# Mutations in a minibinder against a YdeI/OmpD-associated family protein

The target was a YdeI/OmpD-associated family protein from an unclassified Chryseobacterium.

Target sequence, possibly a single domain: GVTLKKAAPTKTEIAVPDEFQNVLDLNKKALDIFQNASPSFRKEYINWIMEAKTETTRNKRMEQAIEWISEGKGRNWKYEKKK

Starting binder sequence: SREATREIKEALISLAEKYGISDSFVIRLYLFLMNGDEPPEKNPGQEEYVREAYEAIERIIRRHAEEGEGGEEEEDD

Predicted complex (target, then binder):
């Protein structure tokens, strides 16, 4: 139900939530990798974080995201095992 | 304020370099302080970092309250 863009034909570019941007700013390595990554890389992390139903879960996902991003891992790193 | 948040982030990073604090602990402390989440588990080597971080944050917040508010006193001490 996030359909502000329901009429737009463009690909969904999800703005980085302020909370996640602030956390990215704390880790320059992760910030640099995230900013230079593909739109898909960024969208998948942002969607995963925003899917959290509680702030506690969202905070843990942000923490985990920074760790994986710093290692150059996208959300799709697990996808390699299935495909 | 957004400017205070920026200064807080810079202070946490600078102090982490000084005390050799891991990136993950910095993020956990930030999330606790700014979002009211679970306090991070601290080890003996992290107490000075946490103490200095709290002092820096308090100072930053106080300074921005004095300059950003334009002279309105928030409380009548």
């Amino acid at each position: 139900g996030v359909t502000l863009k329901k009429a737009a034909p463009t690909k969904t570019e999800i703005a980085v939530p302020d909370e996640f941007q602030n956390v990215l700013d704390l880790n320059k390595k992760a910030l640099d990798i995230f900013q230079n990554a593909s739109p898909s890389f960024r969208k998948e992390y942002i969607n995963w974080i925003m899917e959290a139903k509680t702030e506690t879960t969202r905070n843990k996902r942000m923490e985990q995201a920074i760790e994986w991003i710093s290692e150059g891992k996208g959300r799709n790193w697990k996808y390699e095992k299935k495909k | 304020s957004r400017e205070a948040t920026r200064e807080i982030k810079e202070a946490l990073i600078s102090l982490a370099e000084k005390y050799g604090i891991s990136d993950s602990f910095v993020i956990r402390l930030y999330l606790f302080l700014m979002n009211g989440d679970e306090p991070p588990e601290k080890n003996p080597g992290q107490e000075e970092y946490v103490r200095e971080a709290y002092e820096a944050i308090e100072r930053i917040i106080r300074r921005h309250a004095e300059e950003g508010e334009g002279g309105e006193e928030e409380e009548d001490d």

All structures and outcomes described here were computed, and none rests on a binding measurement.

## Step 1: I13H/I27V

Binder I13 lay against target L26, and binder I27 against target V23, L26, E63 and I66. With both mutated, the modelled interface deteriorated sharply. H13 only grazed target K28, while V27 retained target L26 and I66. Lost hydrophobic cover around L26 was a plausible cause, although the mutations were not separated.

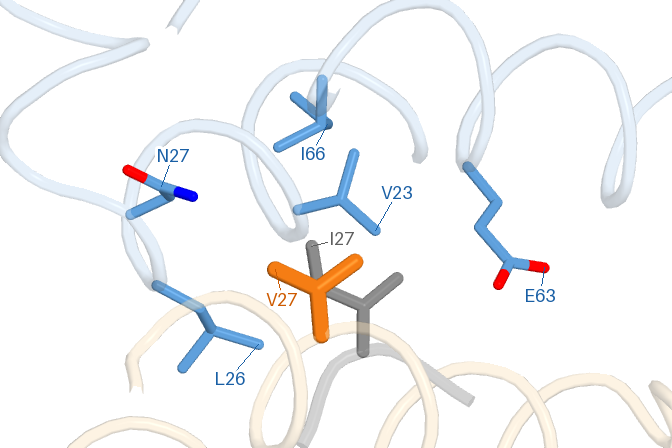
I27V, with the old side chain in gray, the new one in orange, and target V23, L26, N27, E63 and I66 in blue. Each close-up shows one of several predicted models, with close polar atoms joined by dashes; only those that persist from model to model count as bonds in the text.

## Step 2: D23N/S24I/I27V

Binder D23 hydrogen-bonded to target N27, S24 brushed target E63, and I27 occupied the patch around target V23. Predicted affinity decreased. N23 still touched N27 but without the bond, I24 remained peripheral, and V27 reached only target V23 and I66. These small losses may have added up.

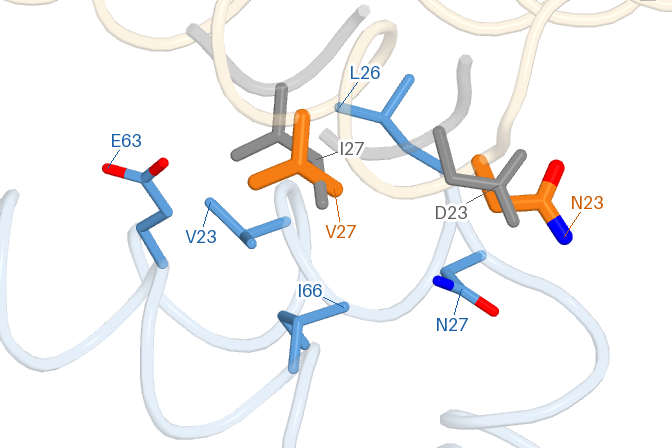
I27V and D23N beside target V23, L26, N27, E63 and I66.

## Step 3: R2Y/Y30R/D37Y

Binder R2 had no stable partner, Y30 hydrogen-bonded to target N22 and covered target V23 and L26, and D37 touched target N59. The calculation strongly disfavored the variant. It could not be placed reliably on the target, so its contacts were unknown, but a charged arginine would probably suit the nonpolar surface under Y30 poorly.

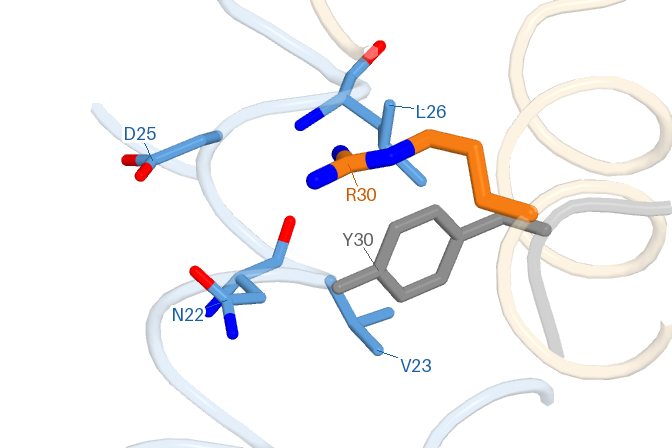
Y30R laid onto the earlier design's pose, with target N22, V23, D25 and L26.

## Step 4: D23K/I27L

Binder D23 bonded to target N27, while I27 spanned target V23, L26, E63 and I66. Predicted affinity was essentially unchanged. K23 touched N27 without bonding, and L27 kept its predecessor's partners except L26. The bond to N27 therefore appeared dispensable.

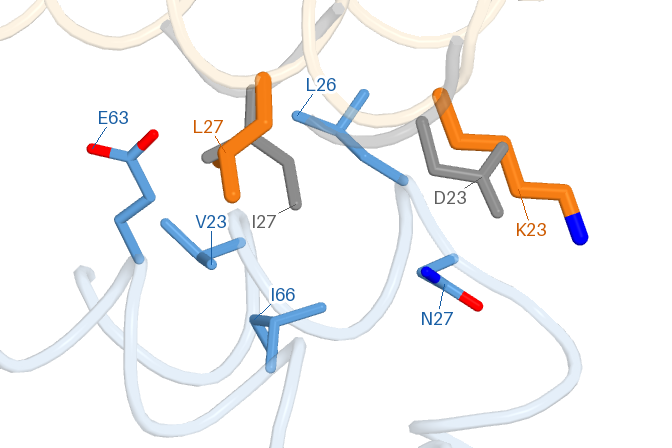
I27L and D23K with target V23, L26, N27, E63 and I66.

## Step 5: R2Y/D23T/Y30W

Binder R2 was free of the target, whereas D23 and Y30 bonded to target N27 and N22, respectively. The calculation showed no clear preference. Both bonds disappeared, but T23 stayed against N27 and W30 against target N22 and L26. An aromatic surface at position 30 seemed to matter more than the tyrosine hydroxyl.

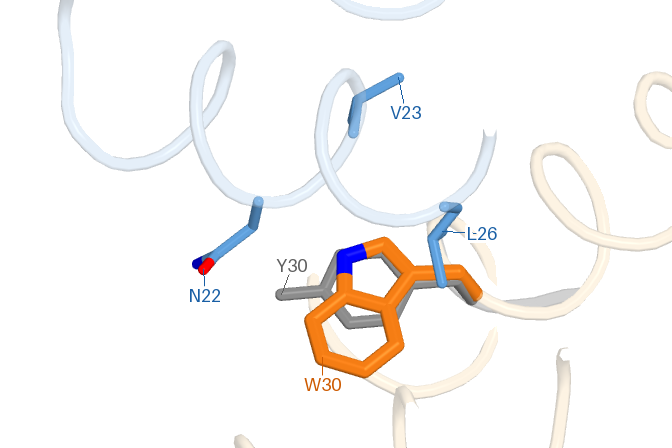
Y30W next to target N22, V23 and L26.

## Step 6: I13A/N35Q/E38D

Binder I13 rested on target L26, N35 hydrogen-bonded to target N59, and E38 made no lasting contact. Predicted affinity was much lower. A13 lost touch with the target, and the longer Q35 exchanged the N59 bond for contact with target E19. Binder Y30 also left target V23. As in step 1, uncovering L26 may have contributed.

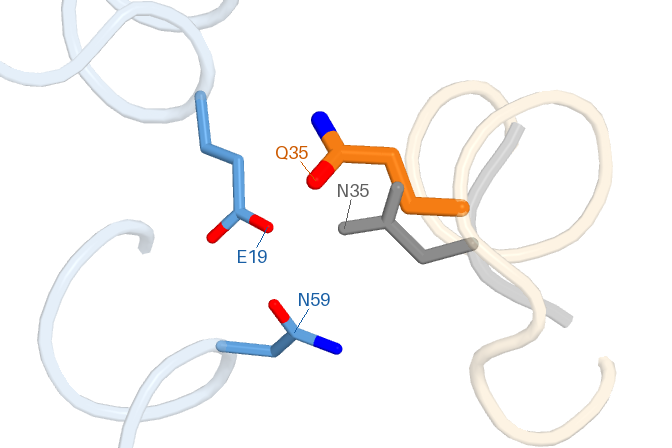
N35Q with target E19 and N59.

## Step 7: R2Y/T5Y

In the binder's first helix, R2 had no regular partner and T5 skimmed target N22. The modelled interface deteriorated. Neither tyrosine settled against the target, and the contacts offered little explanation for the decline.

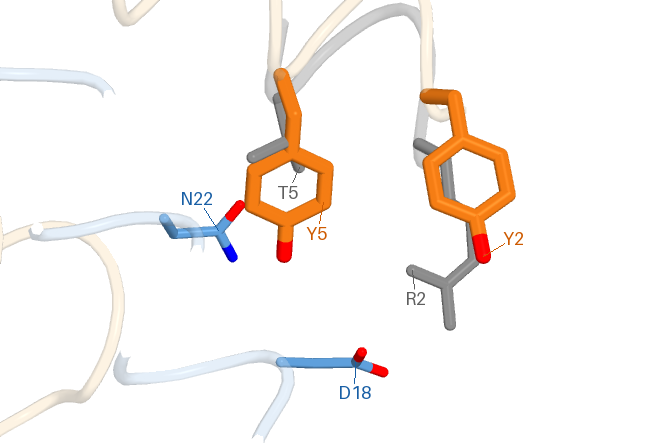
T5Y and R2Y with target D18 and N22.

## Step 8: Y30N/L31I/N35Q

In the binder's second helix, Y30 covered target N22, V23 and L26, L31 touched target V23 and N59, and N35 bonded to that same N59. Predicted affinity decreased greatly. No dependable binding arrangement emerged. Removal of the aromatic ring, shared with step 3, was one possible reason.

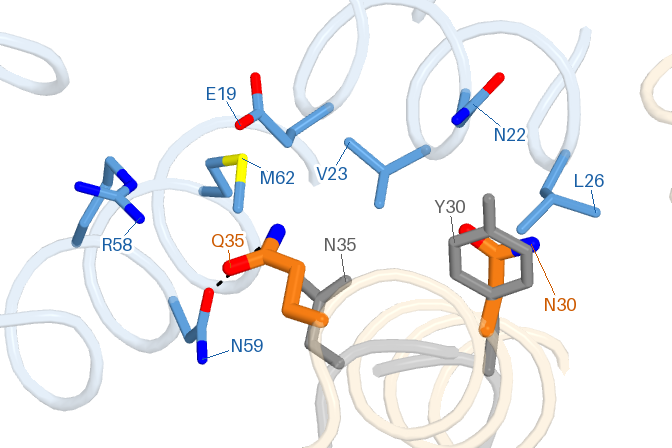
N35Q and Y30N amid target residues including N22, V23, L26 and N59.

## Step 9: T5I/D37M

The starting sequence was still the best design so far, with T5 glancing off target N22 and loop residue D37 touching target N59. The modelled interface improved, and both mutations were carried forward. I5 remained marginal, but M37 extended across target T56, N59 and K60. Its flexible, nonpolar chain probably fitted their hydrocarbon portions better than a short carboxylate, though its effect was not isolated.

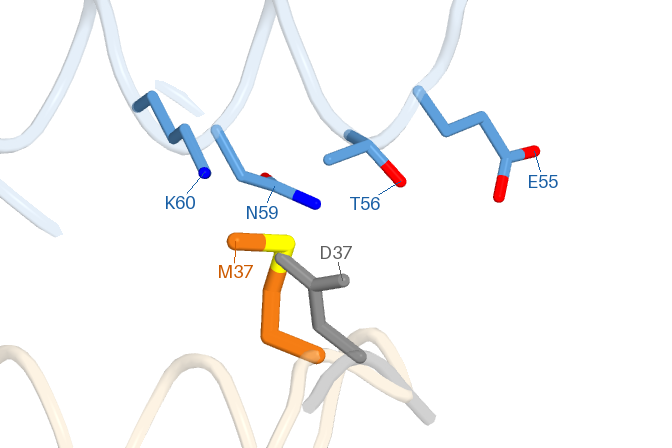
D37M against target E55, T56, N59 and K60.

## Step 10: S24Q/I27V/E38P

In the best design so far, S24 and E38 lacked stable contacts, and I27 touched target V23, L26 and I66. Predicted affinity increased, and all three mutations were retained. Q24 hydrogen-bonded to target N27 and the backbone of target E63, and lay against target E67. V27 kept V23 and I66, while P38 stayed unengaged. Glutamine's reach was the likeliest benefit, since I27V had also appeared in disfavored variants.

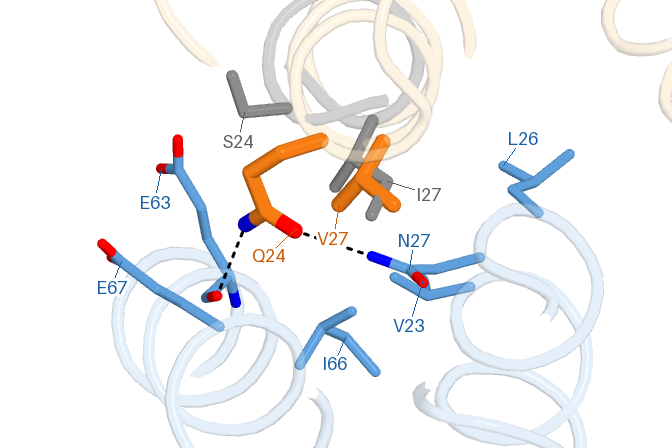
I27V and S24Q with target V23, L26, N27, E63, I66 and E67.

## Step 11: R28K/V50A/D77Q

Binder R28 leaned on target E63, whereas V50 and D77 had no consistent partners. The calculation favored this variant, which became the best design so far. Binder K28 kept the E63 contact, and A50 and Q77 made none. Binder M37 regained target T56, lost in the previous step, while Y30 left target N22. These mixed shifts did not explain the gain.

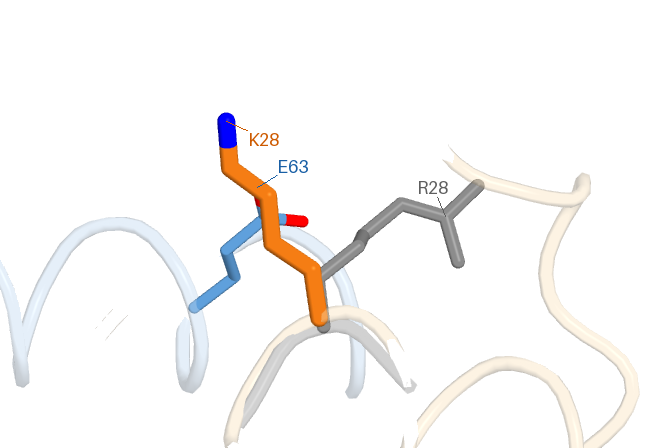
R28K beside target E63.

## Step 12: N35L/E47R

Binder N35 touched and hydrogen-bonded to target N59, while E47 lay outside the interface. Predicted affinity was lower. L35 met target E55 and N59 without the bond, and R47 found no partner. Binder D23 and Q24 also lost bonds to the target K28 backbone and target N27, suggesting a wider disturbance.

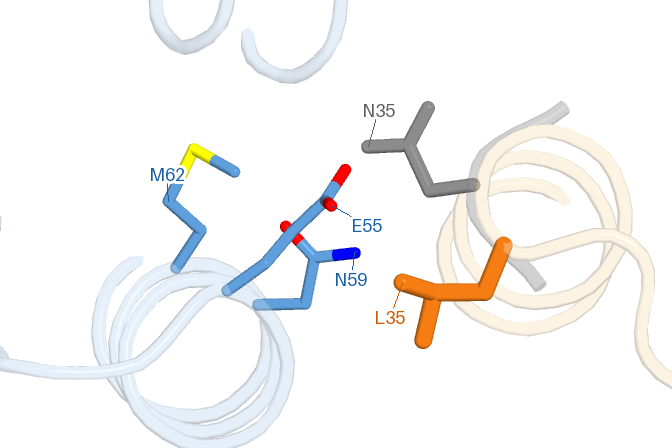
N35L with target E55, N59 and M62.

## Step 13: N35L/E66A

Binder N35, the partner of target N59, was mutated again, now alongside the noncontacting binder E66. Predicted affinity stayed about level. L35 rested against N59 and formed a backbone hydrogen bond with it. Leucine thus seemed tolerable, which pointed tentatively to E47R in the preceding decline.

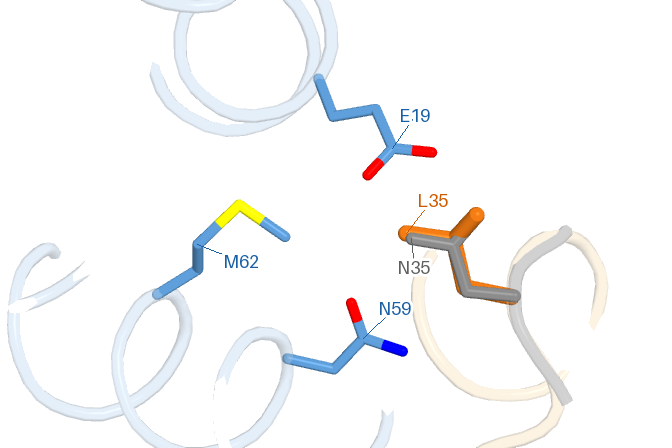
N35L with target E19, N59 and M62.

## Step 14: R2K/E17S/K28L

Binder R2 grazed target D18, binder E17 formed a salt bridge with target K28, and the binder's own K28 touched target E63. The modelled interface deteriorated markedly. K2 and S17 made no lasting contacts, and L28 still met E63 but carried no charge. The D23 and Q24 bonds lost in step 12 vanished here too. Poorer charge complementarity was a likely cause.

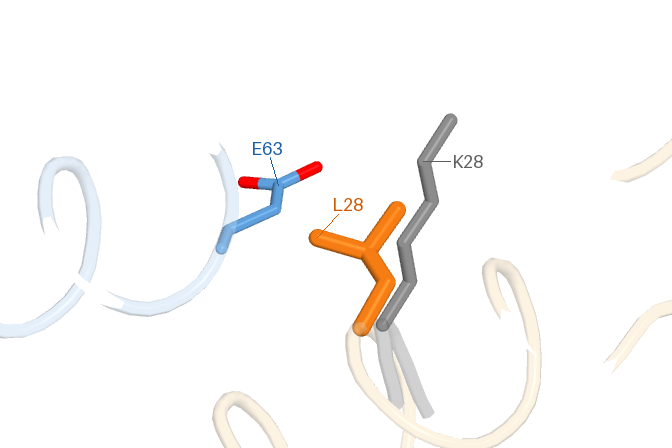
Binder K28L next to target E63.

## Step 15: D23W/V27L/K28R

Binder D23 touched target N27 and bonded to the target K28 backbone, while binder V27 and K28 met target V23 and E63, respectively. The combination was disfavored by the calculation. W23 spread over target N27, I66 and E67, L27 added target E63 and I66, and R28 formed a salt bridge with E63. However, binder Q24 lost its hydrogen bonds and its E67 contact, perhaps crowded out by the larger side chains.

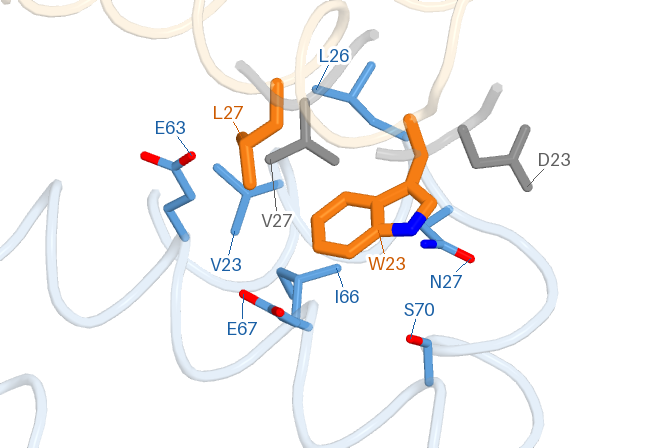
D23W and V27L among target residues including V23, N27, E63, I66 and E67.

## Step 16: R2K/K9G

Binder R2 lightly touched target D18. Binder K9 hydrogen-bonded to target N22, lay along target L26 and formed a salt bridge with target D25. The mutations decreased predicted affinity. K2 had no partner and G9 scarcely reached L26. Glycine offers neither charge nor a hydrocarbon chain and tends to weaken helices, which probably accounted for the loss.

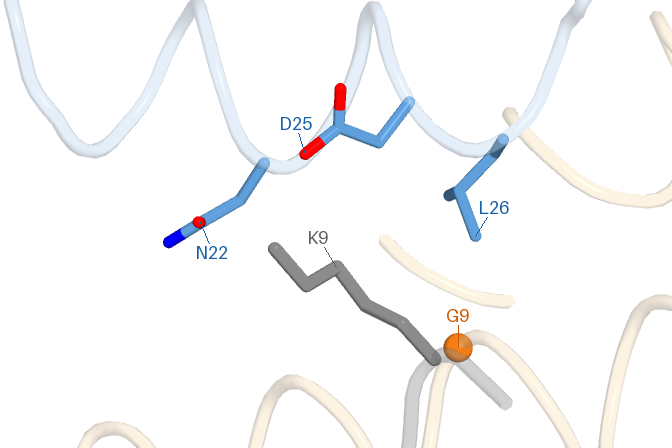
K9G with target N22, D25 and L26.

## Step 17: K9Y/I13Y/M37Q

Binder K9 engaged target N22, D25 and L26, I13 shared L26, and M37 covered target T56, N59 and K60. Predicted affinity was far lower. The binder's placement became too uncertain to assign contacts. The tyrosines may have overcrowded L26, and neither could replace lysine's charge opposite D25.

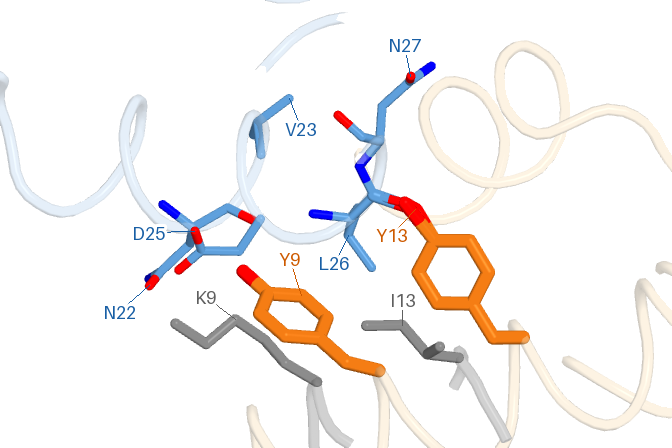
K9Y and I13Y with target N22, V23, D25, L26 and N27.

## Step 18: N35L/R62A/E66A

Binder N35 bonded to target N59, whereas R62 and E66, in the binder's third helix, had no stable target contacts. The modelled interface neither improved nor deteriorated appreciably. L35 touched target E19 and N59, and the alanines stayed unengaged, again suggesting that the amide at position 35 was replaceable.

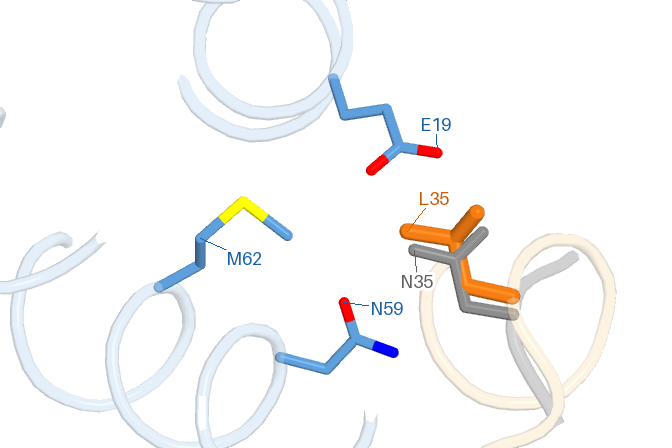
N35L near target E19, N59 and M62.

## The resulting design and the target's preferences

The best design overall came from step 11 and carried T5I/S24Q/I27V/R28K/D37M/E38P/V50A/D77Q. Its predicted affinity was far higher than that of the starting binder, and its interface was modelled with confidence.

Final binder sequence: SREAIREIKEALISLAEKYGISDQFVVKLYLFLMNGMPPPEKNPGQEEYAREAYEAIERIIRRHAEEGEGGEEEEDQ

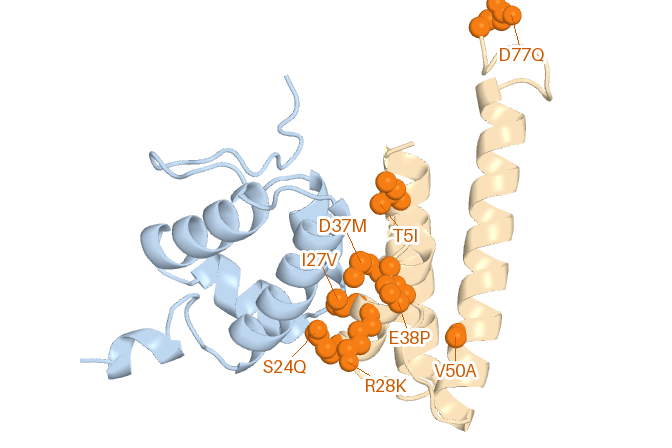
The final complex, with the target in pale blue, the binder in pale orange and side chains that differ from the start as orange spheres.

The predictions favored a binder that covered target V23 and L26 with nonpolar side chains: I13, V26, an aliphatic residue at position 27 and an aromatic ring at position 30. Around this patch they favored complementary charges, with binder K9 opposite target D25, binder E17 opposite target K28, and a basic residue at binder position 28 beside target E63. Gains accompanied binder Q24, which bridged target N27 and E63, and binder M37, which lay over target T56, N59 and K60. Binder L31 also touched N59, while position 35 accepted asparagine or leucine.

The calculation disfavored variants that replaced binder K9 or I13, removed the ring at position 30, neutralized positions 17 and 28 together, or placed bulky neighbors around Q24. Because every step combined mutations, these preferences for individual positions remained inferences.